The target is the KfrA N-terminal DNA-binding domain-containing protein from Pseudoalteromonas.

Target sequence: MHPAVQKAIADLVAEGKTPSVALTKARLSGSIPMPVIIAGISAYKNNPDIVTQPLPPFSEQDTPSGQSQLDRIEQKLDRLLFLLEKS

Starting minibinder: SMYELSLFKDAAKEAVKDTKGGSLSDLKLDLMAKFYMVEQKNGVPLQESMLQAIADVVKKERAQ

In silico complex, binder last:
């Protein structure tokens, strides 16, 4: 898990909040890719103890290459949110 | 199929719960993340034909 993502998740948990992508992203100052944030939250959900453990060195090669998939989902989601607003 | 649609409906309900009190921009980010994970874990694509049904679920969940 990216160290900045781990810290953001740990801070949210310490505040009694459920880590969401939106809340986690809001605590990140940089341009950390969405797939990296998603991977961190997924790892936390699978093992909540990971936020209190030392992390091995993070490598960009370990990052899922899912940005094009997210772009396609975003296009559909923009249509979904449009449908919500029309009502 | 109804099963595939239910995966996205359930994910959307969770995104609404996770972003209660937040903006639509926050909801969009969480929906993107959860739909990405449904596609990755289950090998099923989000389809255009699903969007109205998912929107109805999101609207209902947000009204509660």
């Amino acid at each position: 898990m990216h160290p900045a993502v781990q810290k953001a998740i740990a801070d949210l948990v310490a505040e009694g909040k459920t880590p969401s992508v939106a809340l986690t992203k809001a605590r990140l100052s940089g341009s950390i890719p969405m797939p990296v944030i998603i991977a961190g939250i997924s790892a936390y959900k699978n093992n909540p103890d990971i936020v209190t453990q030392p992390l091995p060195p993070f490598s960009e090669q370990d990052t899922p290459s899912g940005q094009s998939q997210l772009d396609r989902i975003e296009q559909k989601l923009d249509r979904l949110l449009f449908l919500l607003e029309k009502s | 199929s109804m099963y595939e649609l239910s995966l996205f409906k359930d994910a959307a309900k969770e995104a609404v719960k996770d972003t209660k009190g937040g903006s639509l921009s926050d909801l969009k980010l969480d929906l993107m993340a959860k739909f990405y994970m449904v596609e990755q874990k289950n090998g099923v694509p989000l389809q255009e034909s699903m969007l109205q049904a998912i929107a109805d679920v999101v609207k209902k969940e947000r009204a509660q």

All structures and binding effects here are computed predictions, not measurements.

Trial 1 makes the binder replacement L29A, and the starting design, as the incumbent, is predicted to remain the better binder. L29, in helix 2, rests against target A22 and M34, whereas alanine only grazes target V21 and M34. Neighbouring binder D30 also loses a hydrogen bond. A methyl group is probably too small to cover this patch.

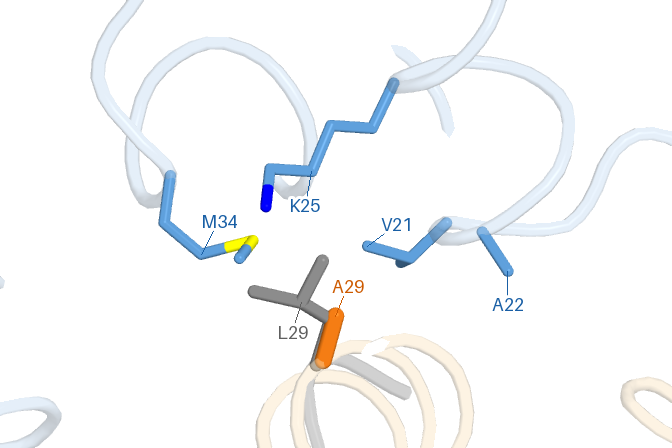
L29A near target V21, A22, K25 and M34, with the old side chain gray, the new one orange and target residues blue. Each close-up shows one of several predicted models, with close polar atoms joined by dashes; the discussion ignores those that don't recur across predictions.

In trial 2, L46K is predicted to be roughly affinity-neutral, so the incumbent stays. The loop leucine leans on target K76, while lysine finds no lasting partner. That contact appears to contribute little.

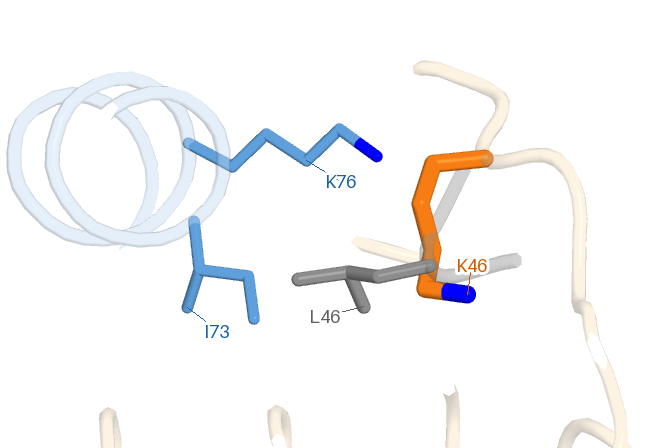
L46K beside target I73 and K76.

The Q47E variant in trial 3 is expected to engage the target about as strongly as the incumbent, and is not kept. Both side chains merely brush target K76 from the loop, and the added charge yields no salt bridge.

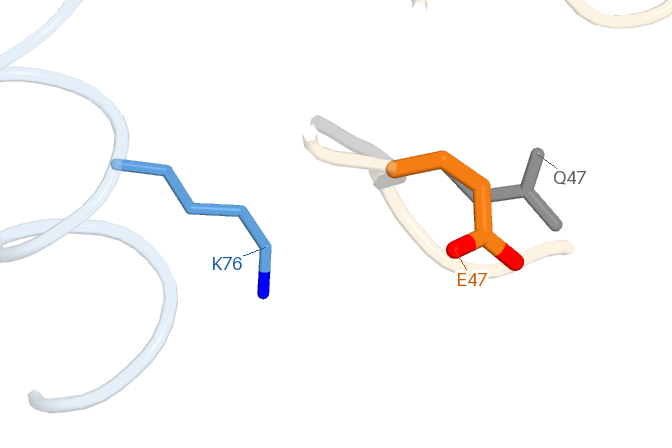
Q47E with target K76.

Trial 4, A33M, is modelled as about matching the incumbent, which stays. Methionine keeps this helix 2 position against target V21 and I38 and also reaches I41, but binder D30 loses its hydrogen bonds to the target backbone. The gain and loss may cancel.

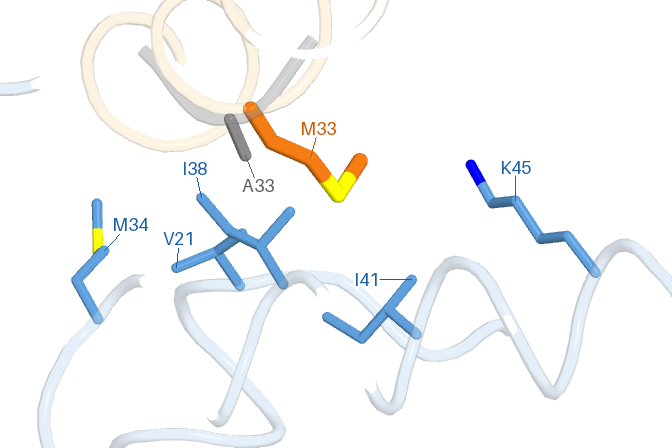
A33M among target V21, I38 and I41.

In trial 5, E39L is predicted to enhance affinity and becomes the incumbent. The helix 2 glutamate hydrogen-bonds to target Q69 and touches I73. Leucine simply lies against Q69, while binder Y36 picks up the I73 contact. Removing a charge that is costly to shield from water plausibly outweighs the lost bond.

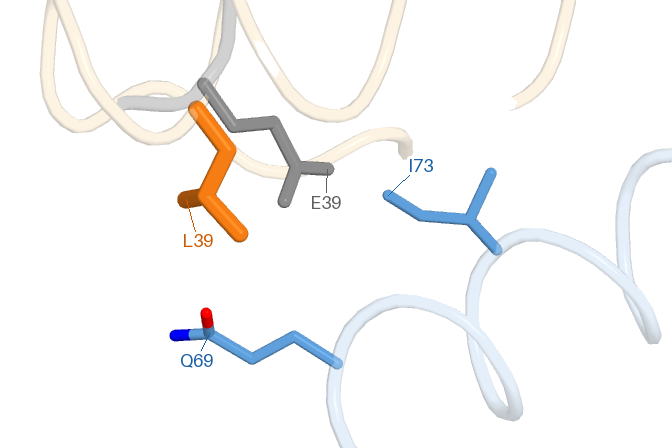
E39L next to target Q69 and I73.

The L46F variant in trial 6 is computed to bind less strongly than the incumbent. The ring keeps the loop's contact with target K76 and adds L77, but binder Y36 parts from target I73, and binder D30 fits less closely against target S20 and V21. Since lysine is tolerated here, the likely trouble is rigid bulk disturbing other contacts.

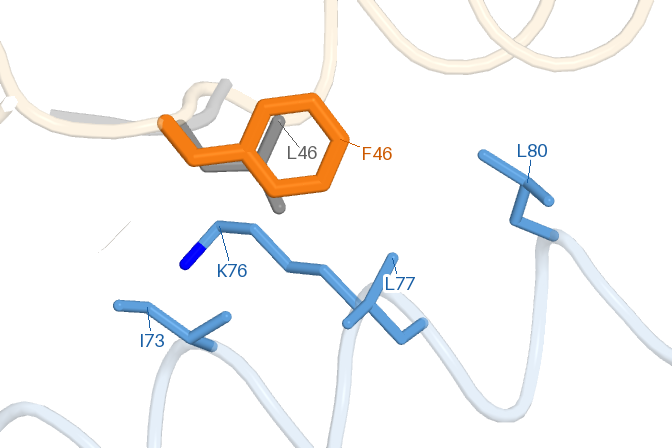
L46F with target I73, K76, L77 and L80.

With Y36W in trial 7, the design is predicted to outperform the incumbent, and takes its place. Tyrosine projects from helix 2 among target I38, G66, Q69, L70 and I73. Tryptophan occupies the same site, extends to target P35 and hydrogen-bonds to Q69. The larger ring seems to fill the space better while offering a donor.

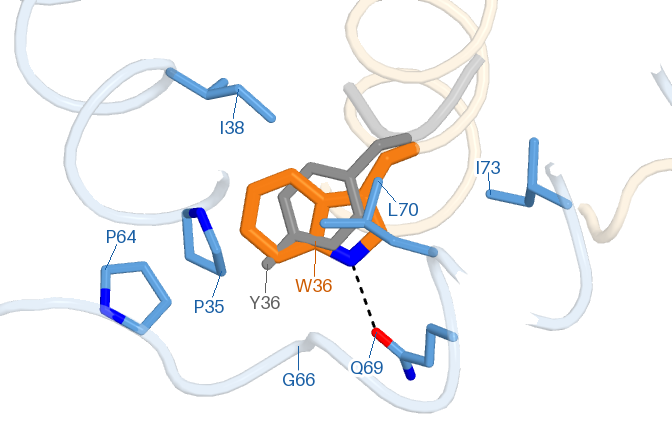
Y36W amid target P35, I38, G66, Q69, L70 and I73.

In trial 8, W36H brings a large predicted drop in affinity. Histidine retains the bond to target Q69 and the contacts with L70 and I73, but falls short of P35, I38 and G66. This suggests that tryptophan's broad surface matters more than its hydrogen bond.

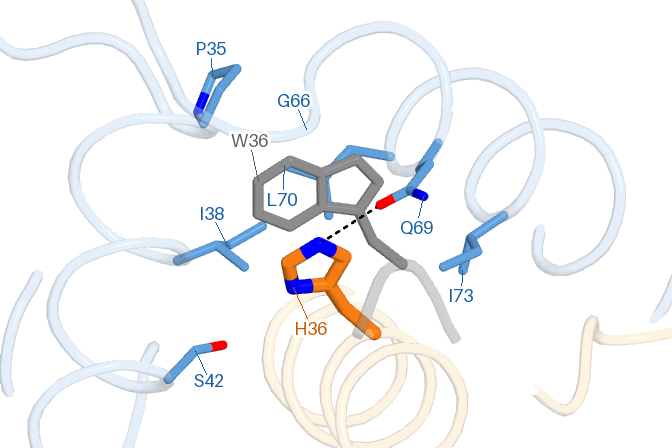
W36H amid target P35, I38, Q69, L70 and I73.

The L29D variant in trial 9 is expected to engage the target far less strongly than the incumbent. Leucine now touches target A22, K25 and M34. Aspartate stays against A22 and M34 and forms a salt bridge with K25, while the bridge from binder D18 to target K45 disappears. Together with L29A, this points to a need for nonpolar bulk that a charge pair cannot replace.

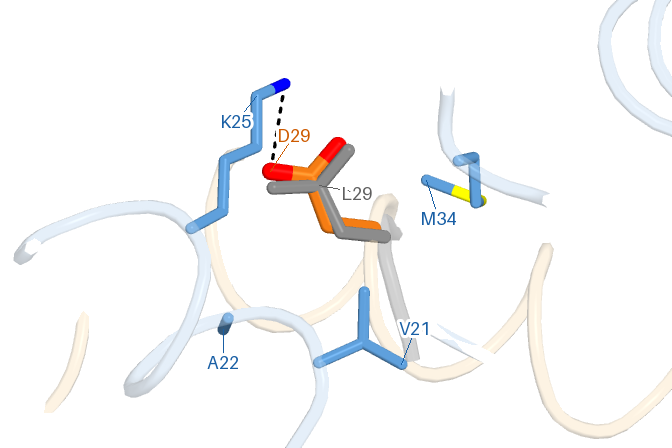
L29D near target A22, K25 and M34.

Trial 10, L31K, leaves the incumbent as by far the better predicted binder. The helix 2 leucine contacts target L77. The variant cannot be placed reliably on the target, so its contacts are unknown, though a charge would presumably suit that oily surface poorly.

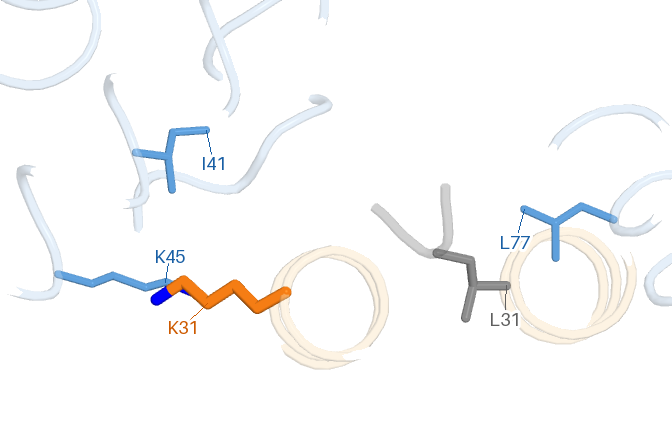
L31K laid onto the earlier design's pose, with target I41, K45 and L77.

In trial 11, L39E is predicted to reduce affinity sharply. Restoring glutamate recovers the hydrogen bond to target Q69 and the contact with I73, while binder D30 loosens against target S20 and V21. As in trial 5, the bond apparently fails to repay the cost of partly burying a charge, and L39 stays.

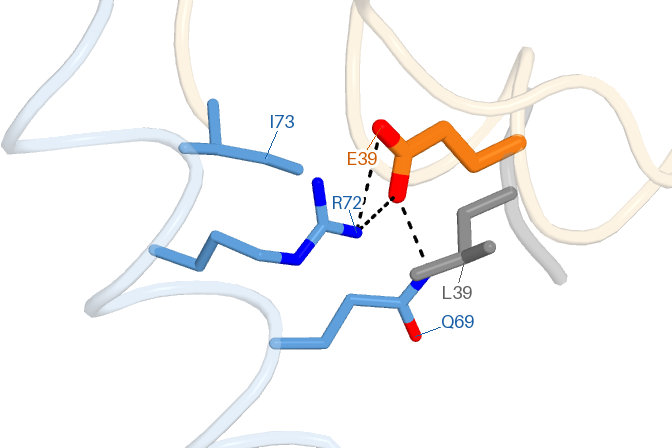
L39E beside target Q69, R72 and I73.

The F35N variant in trial 12 is computed to bind much more weakly than the incumbent. Phenylalanine reaches from helix 2 to target I73 and L77. No dependable arrangement of the complex emerges with asparagine, so the explanation is tentative: a small polar group probably cannot stand in for this hydrophobic anchor.

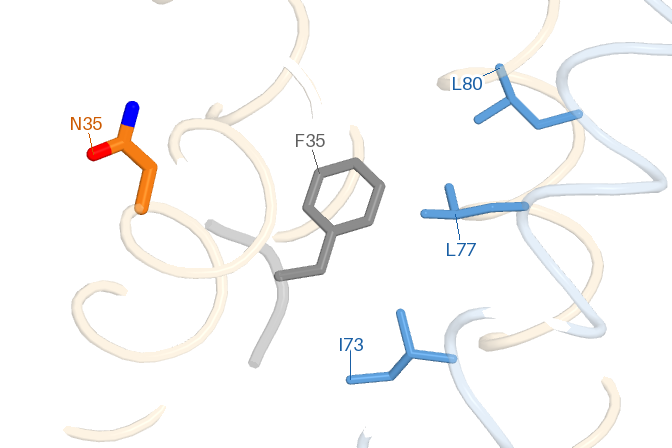
F35N laid onto the earlier design's pose, with target I73, L77 and L80.

With D30A in trial 13, predicted binding falls far behind the incumbent's. The helix 2 aspartate nestles against target S20 and V21 and hydrogen-bonds to the backbone of V21 and A22. Alanine holds none of these contacts, and binder A33 also loses target V21. The carboxylate likely pins this part of the helix in place.

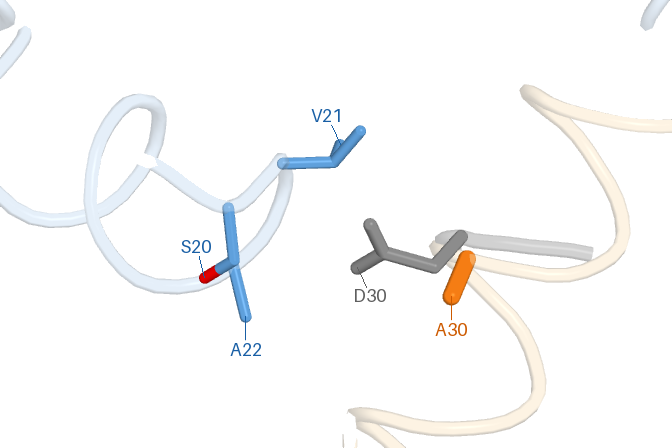
D30A by target S20, V21 and A22.

In trial 14, Q40V is modelled as close to affinity-neutral and is not carried forward. The helix 2 glutamine only skims target Q69 in the incumbent, and valine has no consistent contact, so there seems little to lose.

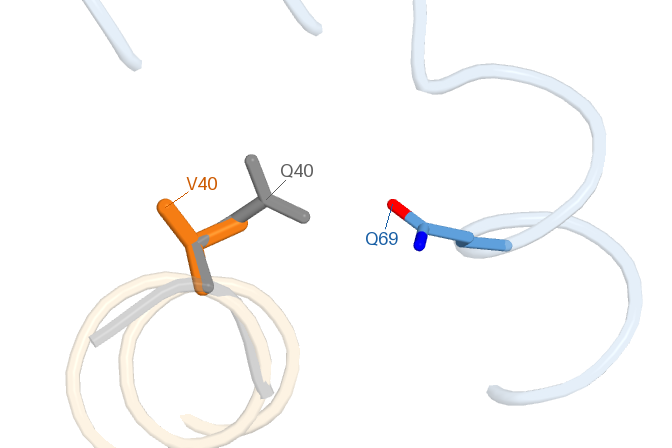
Q40V with target Q69.

The E48D variant in trial 15 is expected to bind about as strongly as the incumbent, which stays. In helix 3, glutamate touches target K76 and forms a salt bridge with R79, while aspartate bridges to both. Either acid appears to satisfy this basic patch.

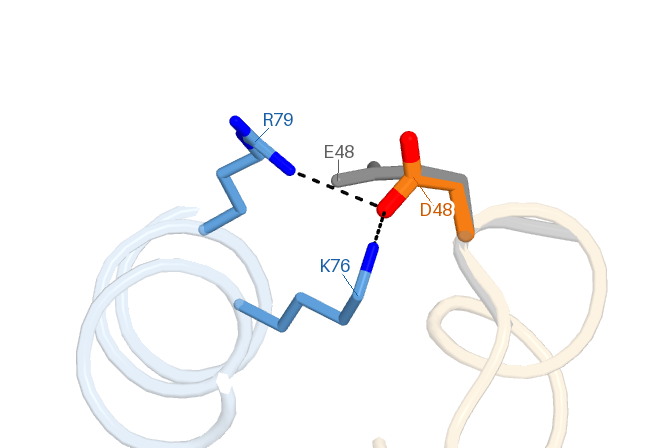
E48D near target K76 and R79.

Trial 16, M32Y, leaves the incumbent far ahead in predicted binding. Methionine fits from helix 2 against target L70, E74 and L77. Tyrosine keeps these, adds target M34 and hydrogen-bonds to E74, but the bonds from binder D30 to target A22 and binder W36 to target Q69 are lost. The stiff ring may push those anchors out of position.

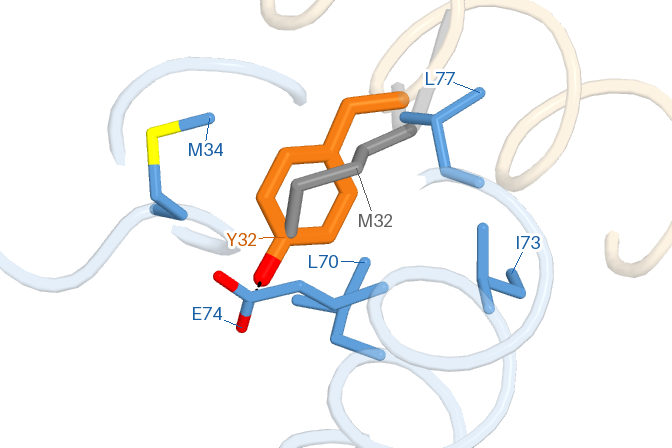
M32Y among target M34, L70, E74 and L77.

In trial 17, K34Y is predicted to enhance affinity and becomes the incumbent. The helix 2 lysine holds a positive charge near target K45, whereas tyrosine hydrogen-bonds to that residue. Binder D18 also gains contact with target T18. Exchanging repulsion for attraction is the likely benefit.

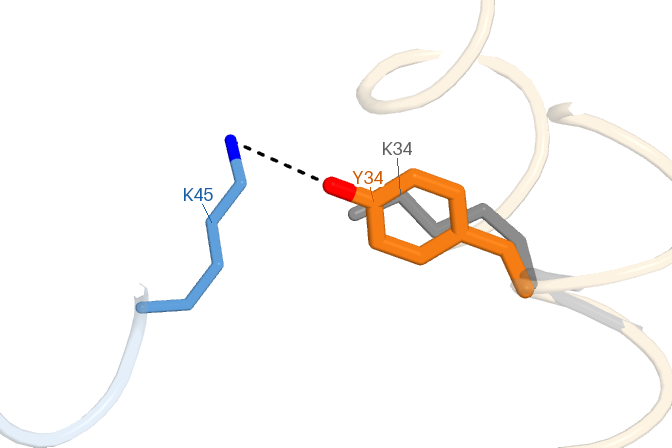
K34Y with target K45.

The Q40H variant in trial 18 is computed to engage the target less strongly than the incumbent. Histidine turns a glancing contact with target Q69 into a hydrogen bond, but binder W36 loses target P35. Given that valine is tolerated, the ring may be nudging the tryptophan, though the contacts do not settle the cause.

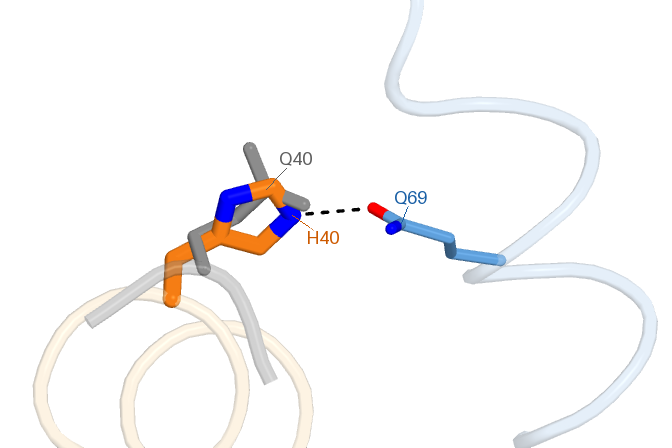
Q40H beside target Q69.

The best design overall carries E39L, Y36W and K34Y, and is predicted to bind far better than the starting design, with a confidently modelled interface.

Final sequence: SMYELSLFKDAAKEAVKDTKGGSLSDLKLDLMAYFWMVLQKNGVPLQESMLQAIADVVKKERAQ

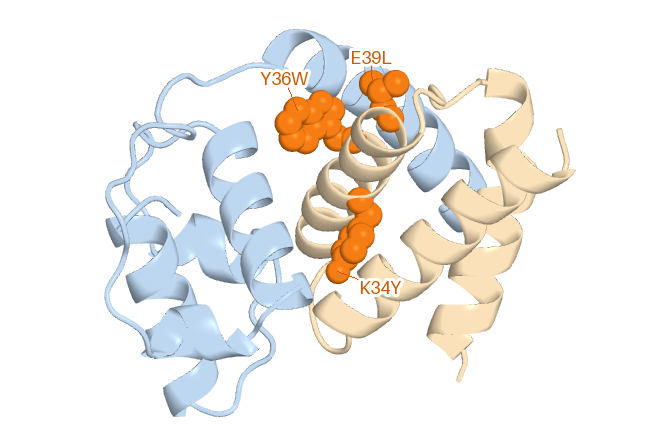
The whole final complex, with the target pale blue, the binder pale orange and side chains that differ from the start as orange spheres.

The predictions favor a binder whose helix 2 carries the interface with well-fitted hydrophobic side chains: leucine at 29, 31 and 39, flexible methionine at 32, phenylalanine at 35 and tryptophan at 36. Together these cover target A22, P35, I38 and the helical face from Q69 to L77. Among polar contacts, they favor aspartate at binder position 30 for the backbone of target V21 and A22, and tyrosine over lysine at 34, opposite target K45. Binder helix 3 adds either acid at 48 near target R79, along with untested nonpolar contacts to target L80 and L84.

The replacements to avoid are those that shrink binder positions 29, 30, 35 or 36, put a charge at 29, 31 or 39, or introduce a ring at 32, 40 or 46. A new hydrogen bond or salt bridge is no assurance of better predicted binding, particularly when it comes at the expense of hydrophobic coverage or an existing anchor.